Client: The target is a DUF7768 domain-containing protein from Lachnospiraceae, and its site combines two loops with neighbouring helices.

Target sequence: MKIIYICSPYHAGSEKILKRNIEYAKELTREILLRGDAAITVHLYMTQCLSEENEKERNIGLTAGMDILRRCDGIIVGEKFGISEGMSKEIRCAKDGNMTIEYRD

Starting minibinder, 86 residues: SEAERARRRAERLDSLLLAAEEVHKRVVRRLLANPDGGRELQQAFKAYYRLQRAGPRAKNERTFQRFLRILPEFFALAERILRLFA

Here is the predicted structure of the unmutated complex.
Amino acid sequence: MKIIYICSPYHAGSEKILKRNIEYAKELTREILLRGDAAITVHLYMTQCLSEENEKERNIGLTAGMDILRRCDGIIVGEKFGISEGMSKEIRCAKDGNMTIEYRD
Amino acid sequence: SEAERARRRAERLDSLLLAAEEVHKRVVRRLLANPDGGRELQQAFKAYYRLQRAGPRAKNERTFQRFLRILPEFFALAERILRLFA
């Protein structure tokens, strides 16, 4: 069983698009779980505990997420709705760590 | 009614955000395929994030018009990048 970090968009300019991003993250999580791996989808739970509008709390979440990523066996990148700046940093981190990278759209 | 006007603004906002997203996807894809595009990638991310942050704040006509003023700058940057890395 591998631990796979879920990389997909969260931040959105409207509630409708935010909900779409959440459903996409769930879809990717489901795929990883059904194949027998563990999924780490930080933007589905950290955003329930930290305020996106508070810059300090946003930085805490980003830092904690990067530390979690480095402890994962791989990353799955959902490209369906594009690559955000946060996602690009996570992809770079995974490449620098020679982690397995999978892409979906 | 006021409720109807608010609903139409929300629908327009969603439509504009989705249009911007499609353009942003093309820009990022073009830049990631080009090793010389690092500076432009940072510029594109900044412009898109600024647009996304303005969305939740567009609650009334005044703030929606402020959102609309950001769009030309976003699209102009995107068009310049797509042309430069054609």

How do they meet?

Consultant: All structures and outcomes here are computed, not measured. On binder helix 1, Asp14 hydrogen-bonds to target Ser14, Leu17 and Leu18 touch target Ile17, Glu21 pairs with target Arg20, and Lys25 meets the target loop at Lys80 to Gly82. On helix 2, Phe45 rests against target Ser84, Glu85 and Ser88, Tyr49 and Gln52 touch target His11, and Pro56 meets target Gly13.

Client: Each swap is in the binder, and the parent is the best design so far. What is the expected affinity change for p.Gln42Glu with p.Arg53Tyr?

Consultant: A decrease. Position 42 has no lasting contact either way, while position 53 loses a faint touch on target His11. Binder Tyr49 also leaves target Arg58, although Gln52 gains target Ala12. Neither helix 2 swap can be blamed alone.

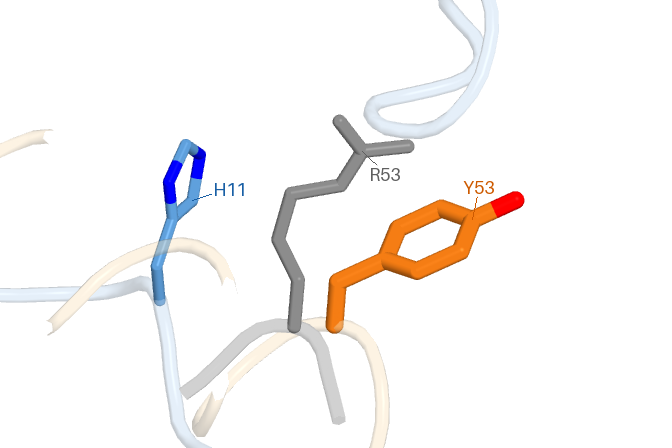
The p.Arg53Tyr swap near target His11, with the old side chain gray, the new one orange and target residues blue. Each close-up shows one of several predicted models, with close polar atoms joined by dashes; only those that persist from model to model count as bonds in the text.

Client: Is binding diminished in the p.Pro56Leu mutant?

Consultant: No, it is predicted to be enhanced, and this becomes the parent. Proline touches only target Gly13; leucine lies against Ala12, Gly13 and Ser14 and makes a backbone hydrogen bond with Gly13. Binder Gln52 also engages that loop more fully. Leucine offers both longer reach and the backbone NH that proline lacks, and either may help.

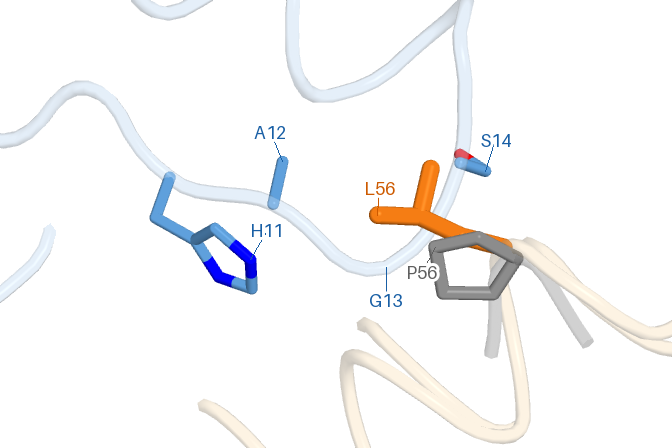
The p.Pro56Leu swap beside target His11 to Ser14.

Client: Rate p.Lys46Arg with p.Tyr49Glu as positive, negative or null for affinity.

Consultant: Positive, by prediction, and both carry forward. On helix 2, Arg46 makes a salt bridge to target Glu85 that lysine does not. Glu49 trades tyrosine's contacts with target His11 and Arg58 for a salt bridge to Arg58, despite lying near the like-charged Glu85. Binder Leu32 also gains target Ile83, so the credit cannot be assigned.

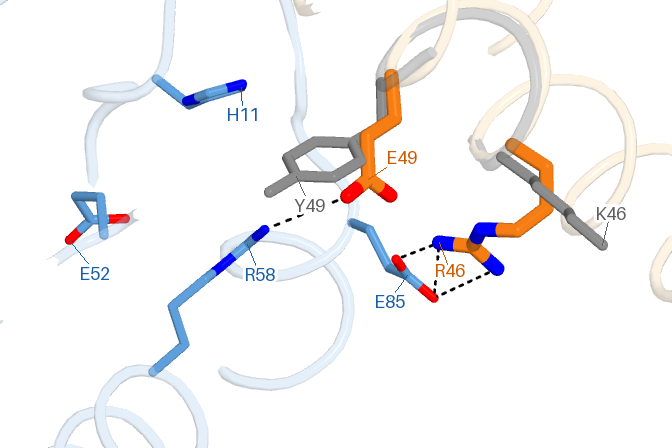
The p.Tyr49Glu and p.Lys46Arg swaps with target His11, Arg58 and Glu85.

Client: Does p.Glu49Arg show enhanced affinity over the parent?

Consultant: No, predicted affinity is comparable, so Glu49 stays. Arg49 pairs with target Glu85 and sits near the positive Arg58, reversing glutamate's arrangement, while binder Arg46 loses its bridge. Between opposite charges, either residue apparently gets one attraction and one repulsion.

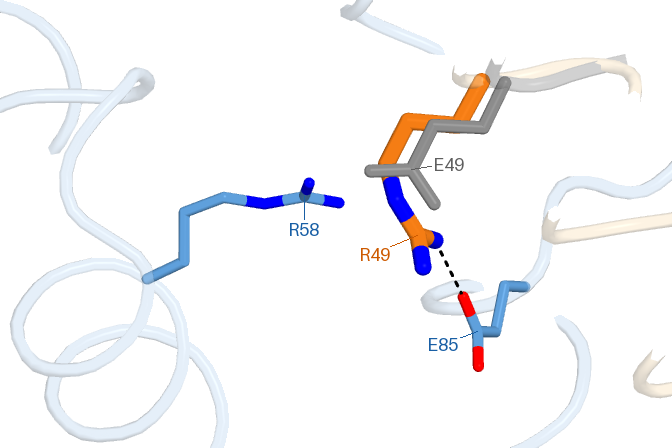
The p.Glu49Arg swap with target Arg58 and Glu85.

Client: How does p.Leu56Asp look for binding?

Consultant: Very poor; modelled binding deteriorates sharply. The backbone bond to target Gly13 survives, but packing on Ser14 goes, as do contacts from binder Leu32, Arg46 and Gln52. A short, charged side chain probably covers this loop badly.

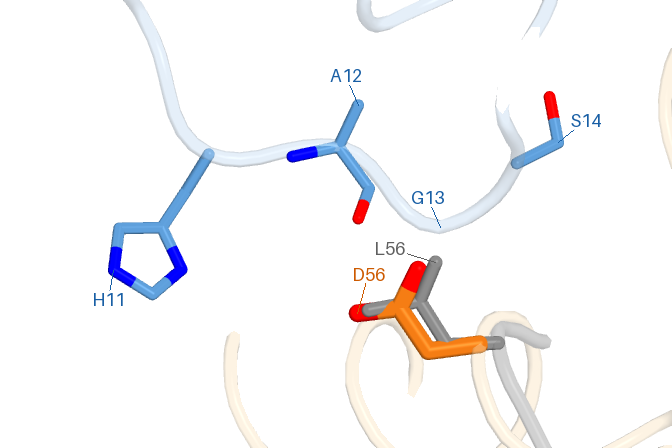
The p.Leu56Asp swap beside target His11 to Ser14.

Client: What affinity change is expected for p.Leu18Trp with p.Arg46Asp?

Consultant: A decrease. Tryptophan loses leucine's hold on target Ile17, and Asp46 replaces a salt bridge with a like charge near target Glu85, although binder Gln42 gains a hydrogen bond there. Poor fit, repulsion or both could be responsible.

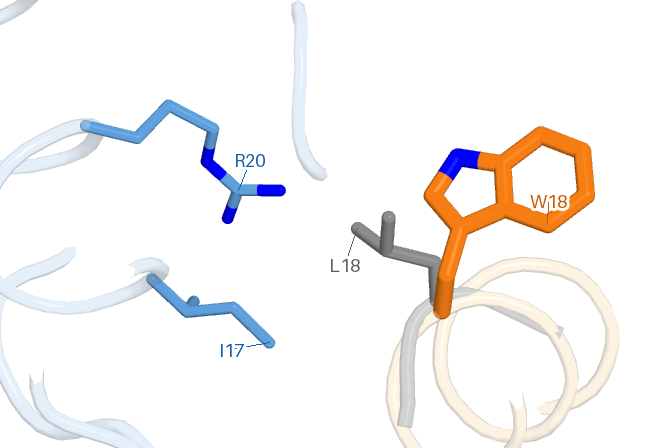
The p.Leu18Trp swap with target Ile17 and Arg20.

Client: Is binding diminished by p.Val28Ile with p.Phe45Gln?

Consultant: Yes, greatly, in the prediction. Position 28 on helix 1 only grazes target Ile83 either way. Gln45 keeps target Glu85 but loses Ser84, and binder Leu32 and Arg46 lose their contacts. The missing aromatic ring is the likelier cause, though this pair does not isolate it.

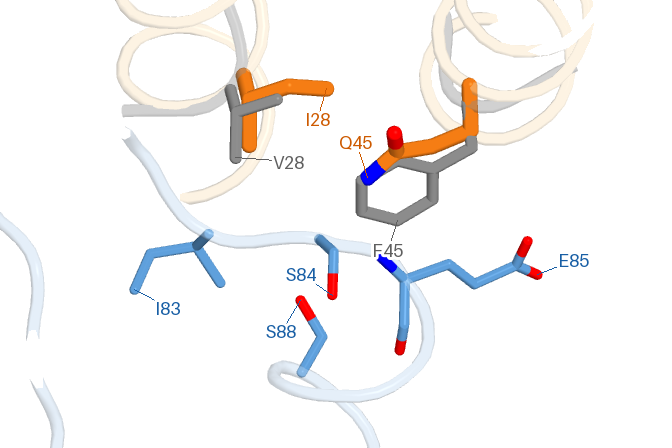
The p.Phe45Gln and p.Val28Ile swaps with target Ile83, Ser84, Glu85 and Ser88.

Client: Is p.Arg26Glu with p.Arg46Lys positive, negative or null for predicted affinity?

Consultant: Null, most likely, and the parent stays. Position 26 on helix 1 has no regular partner before or after. Lys46 gives up the bridge to target Glu85, which suggests that the bridge contributes little.

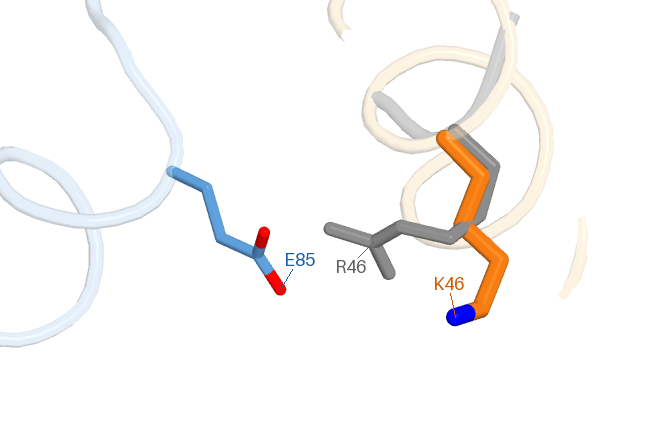
The p.Arg46Lys swap near target Glu85.

Client: Does p.Gln52Thr improve on the parent's affinity?

Consultant: No, it is computed to be comparable and is not kept. Glutamine bonds to the backbone of target His11 and touches Ala12 and Gly13. Threonine loses Ala12 but still bonds to His11 and touches Gly13, so a smaller polar residue seems sufficient.

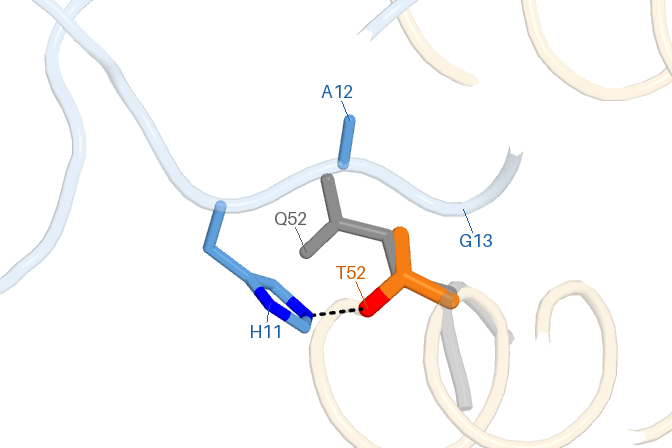
The p.Gln52Thr swap with target His11, Ala12 and Gly13.

Client: How does p.Leu17Asp with p.Glu49Asp look?

Consultant: Very poor; predicted binding falls steeply, and the binder cannot be placed reliably. In the parent, Leu17 covers target Gly13, Ser14 and Ile17, and Glu49 reaches target Arg58. Burying a charge at position 17 is plausibly costly, but the shorter acid at 49 may also matter.

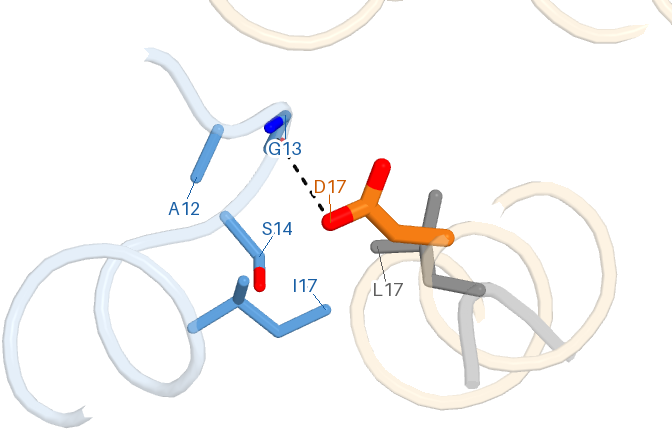
The p.Leu17Asp swap with target Ala12, Gly13, Ser14 and Ile17.

Client: What is the expected affinity change for p.Glu21Leu?

Consultant: A large decrease, with no dependable binding geometry. Leucine cannot replace glutamate's salt bridge to target Arg20, which suggests that this charge pair anchors helix 1.

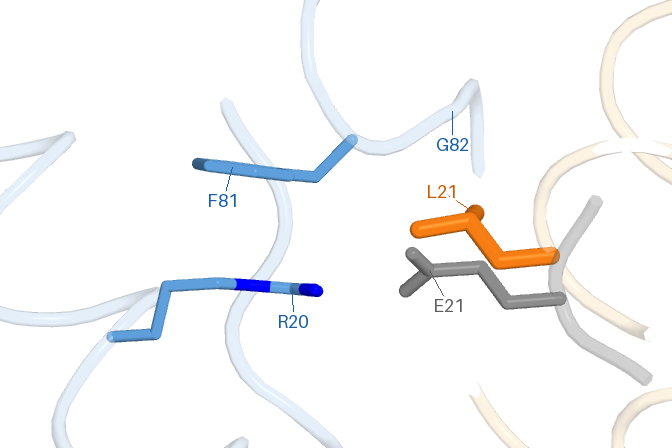
The p.Glu21Leu swap with target Arg20, Phe81 and Gly82.

Client: Is binding diminished in the p.Phe45Tyr mutant?

Consultant: No, it is predicted to be undiminished, though no better, so Phe45 stays. The ring still lies on target Ser84 and Glu85, and tyrosine adds hydrogen bonds to the backbone of Ile83 and Ser84. These may only repay the cost of taking its hydroxyl out of water.

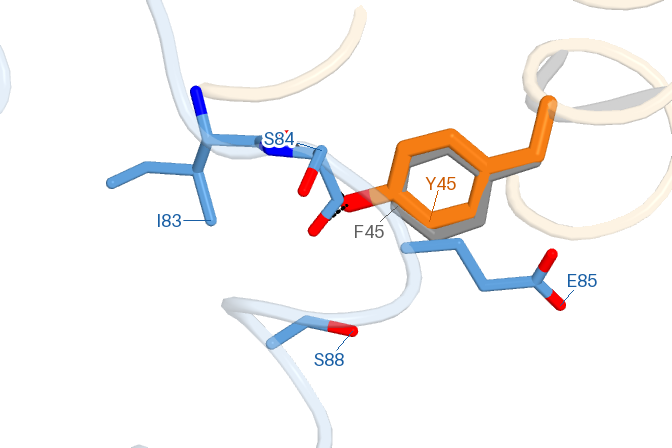
The p.Phe45Tyr swap with target Ile83, Ser84, Glu85 and Ser88.

Client: How would you rate p.Leu56Trp for affinity?

Consultant: Strongly negative, by prediction. Tryptophan retains leucine's backbone bond and its packing on target Gly13 and Ser14, and even reaches target Leu18. The contacts do not explain the drop; the bulky ring may be hard to accommodate.

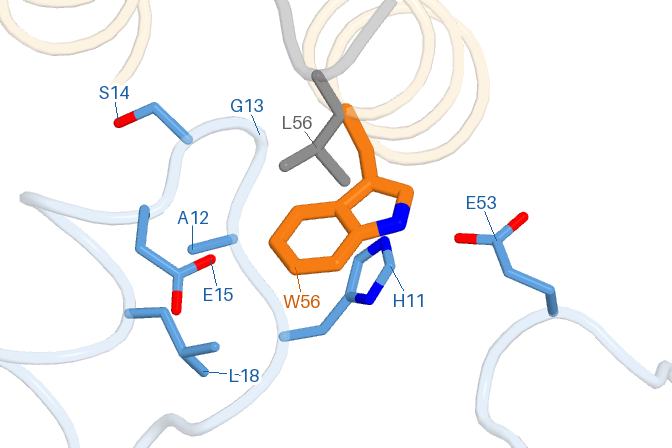
The p.Leu56Trp swap with target His11 to Glu15, Leu18 and Glu53.

Client: Does p.Leu18Met show enhanced affinity over the parent?

Consultant: No, modelled affinity is comparable, and leucine stays. Both side chains rest against target Ile17, so a flexible hydrophobic residue of similar size appears to do the same job.

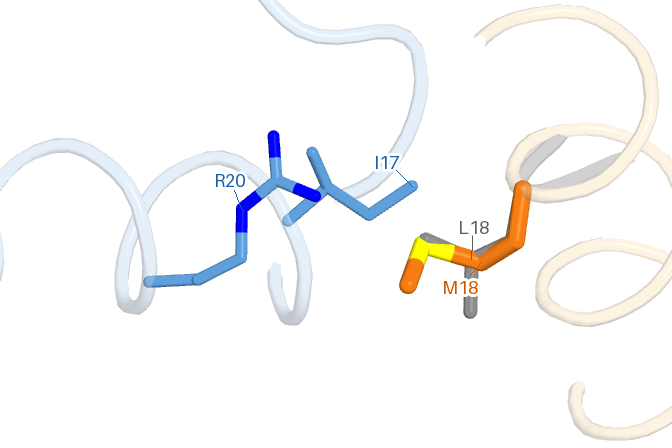
The p.Leu18Met swap with target Ile17 and Arg20.

Client: How does p.Glu21Asn look for binding?

Consultant: Very poor; predicted binding is far weaker, and the binder's placement is uncertain. Asparagine is polar, but it is shorter than glutamate and has no charge to pair with target Arg20. Together with the leucine result, this suggests a need for charge, reach or both.

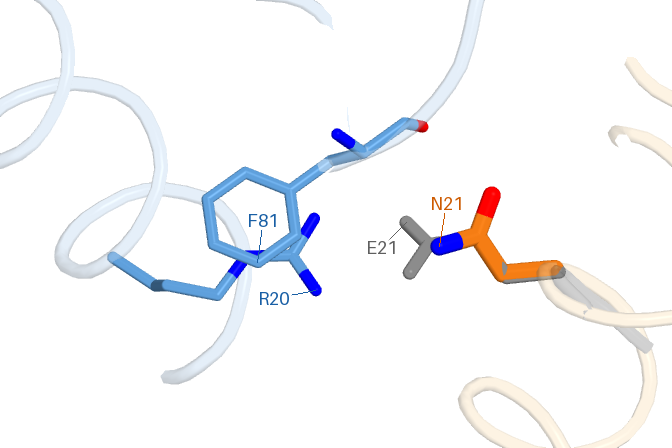
The p.Glu21Asn swap, laid onto the parent's pose, with target Arg20 and Phe81.

Client: What affinity change is expected for p.Leu13Gly with p.Leu56Glu?

Consultant: A large decrease. Binder position 13 loses its light touch on target Gly13 and Ser14, and glycine may loosen helix 1. Glu56 keeps the backbone bond but loses target Ser14 and approaches the like-charged target Glu53. Binder Leu17 and Gln52 also lose some loop contact. Either swap could contribute.

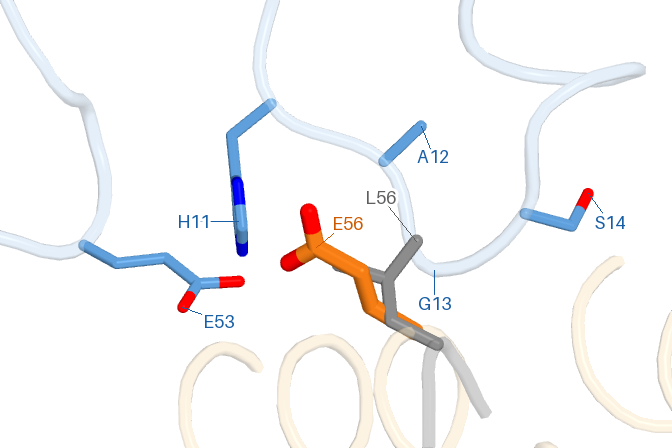
The p.Leu56Glu swap with target His11 to Ser14 and Glu53.

Client: Is binding diminished by p.Arg46Lys alone?

Consultant: No, it is predicted to hold level, and the parent stays. The bridge to target Glu85 again disappears without evident cost. That points to p.Tyr49Glu as the likelier source of the earlier joint gain.

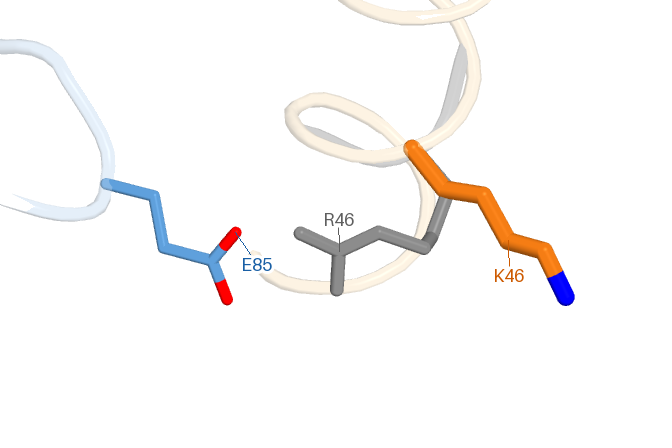
The p.Arg46Lys swap with target Glu85.

Client: Rate p.Arg46Gly with p.Leu56Ala for predicted affinity.

Consultant: Negative, most likely. Gly46 loses target Glu85, Ala56 keeps target Gly13 but loses Ser14, and binder Leu32 leaves target Ile83. Since the bridge seems dispensable, reduced packing or a helix loosened by glycine is the more plausible reason.

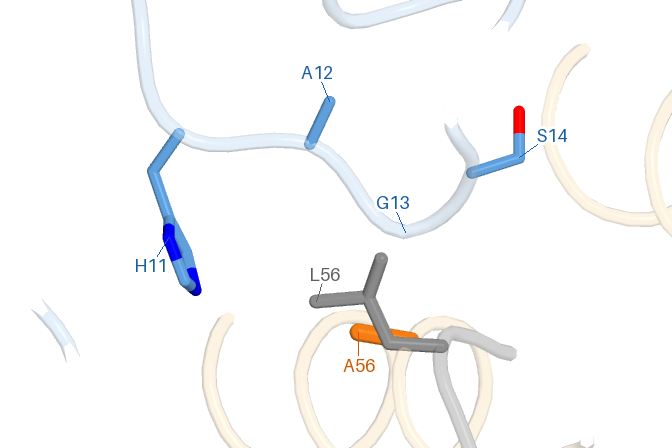
The p.Leu56Ala swap beside target His11 to Ser14.

Client: Does p.Arg29Gln show enhanced affinity over the parent?

Consultant: No, expected affinity is comparable, so it is not kept. Neither residue at this helix 1 position holds a target contact. Binder Arg46 loses its bridge to target Glu85, once more with no apparent penalty.

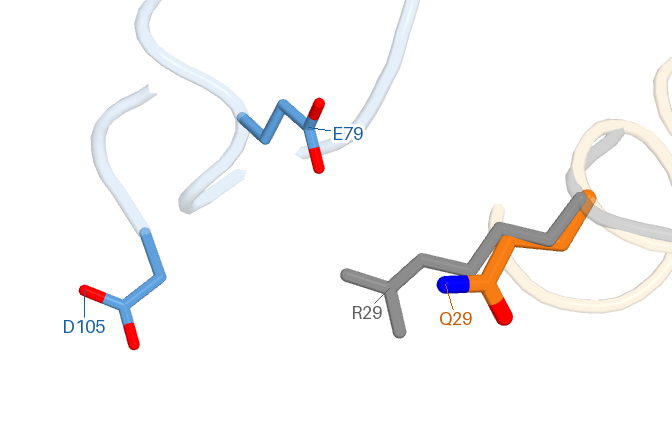
The p.Arg29Gln swap with target Glu79 and Asp105.

Client: Which design is best overall?

Consultant: The one carrying p.Lys46Arg, p.Tyr49Glu and p.Pro56Leu. It is predicted to bind far better than the start, with a confidently modelled interface.

Final sequence: SEAERARRRAERLDSLLLAAEEVHKRVVRRLLANPDGGRELQQAFRAYERLQRAGLRAKNERTFQRFLRILPEFFALAERILRLFA

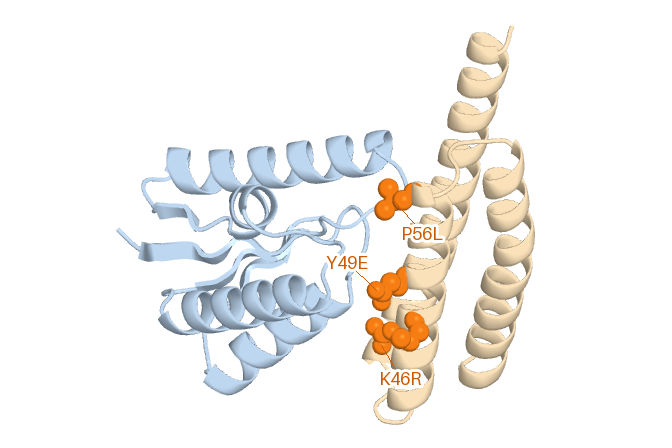
The whole final complex, with the target pale blue, the binder pale orange and the side chains that differ from the start as orange spheres.

Client: What does this target want from a binder?

Consultant: On helix 1, the predictions favor glutamate at 21, facing target Arg20, and medium-sized hydrophobic residues against target Ile17: leucine or methionine at 18, and probably leucine at 17. Binder Asp14 and Lys25 also make contacts, but no mutant tests them.

On helix 2, they favor leucine at 56 against target Gly13 and Ser14, phenylalanine or tyrosine at 45 over target Ser84 and Glu85, and a hydrogen-bonding residue at 52 for target His11. Position 49 accepts glutamate or arginine, and 46 accepts arginine or lysine.

They argue against neutral replacements at 21, and against proline, acids or great bulk at 56. Less certainly, because the swaps come in pairs, they disfavor aspartate at 17 or 46, tryptophan at 18, losing the ring at 45 and glycine within the helices. An extra hydrogen bond or salt bridge does not by itself mean better predicted binding.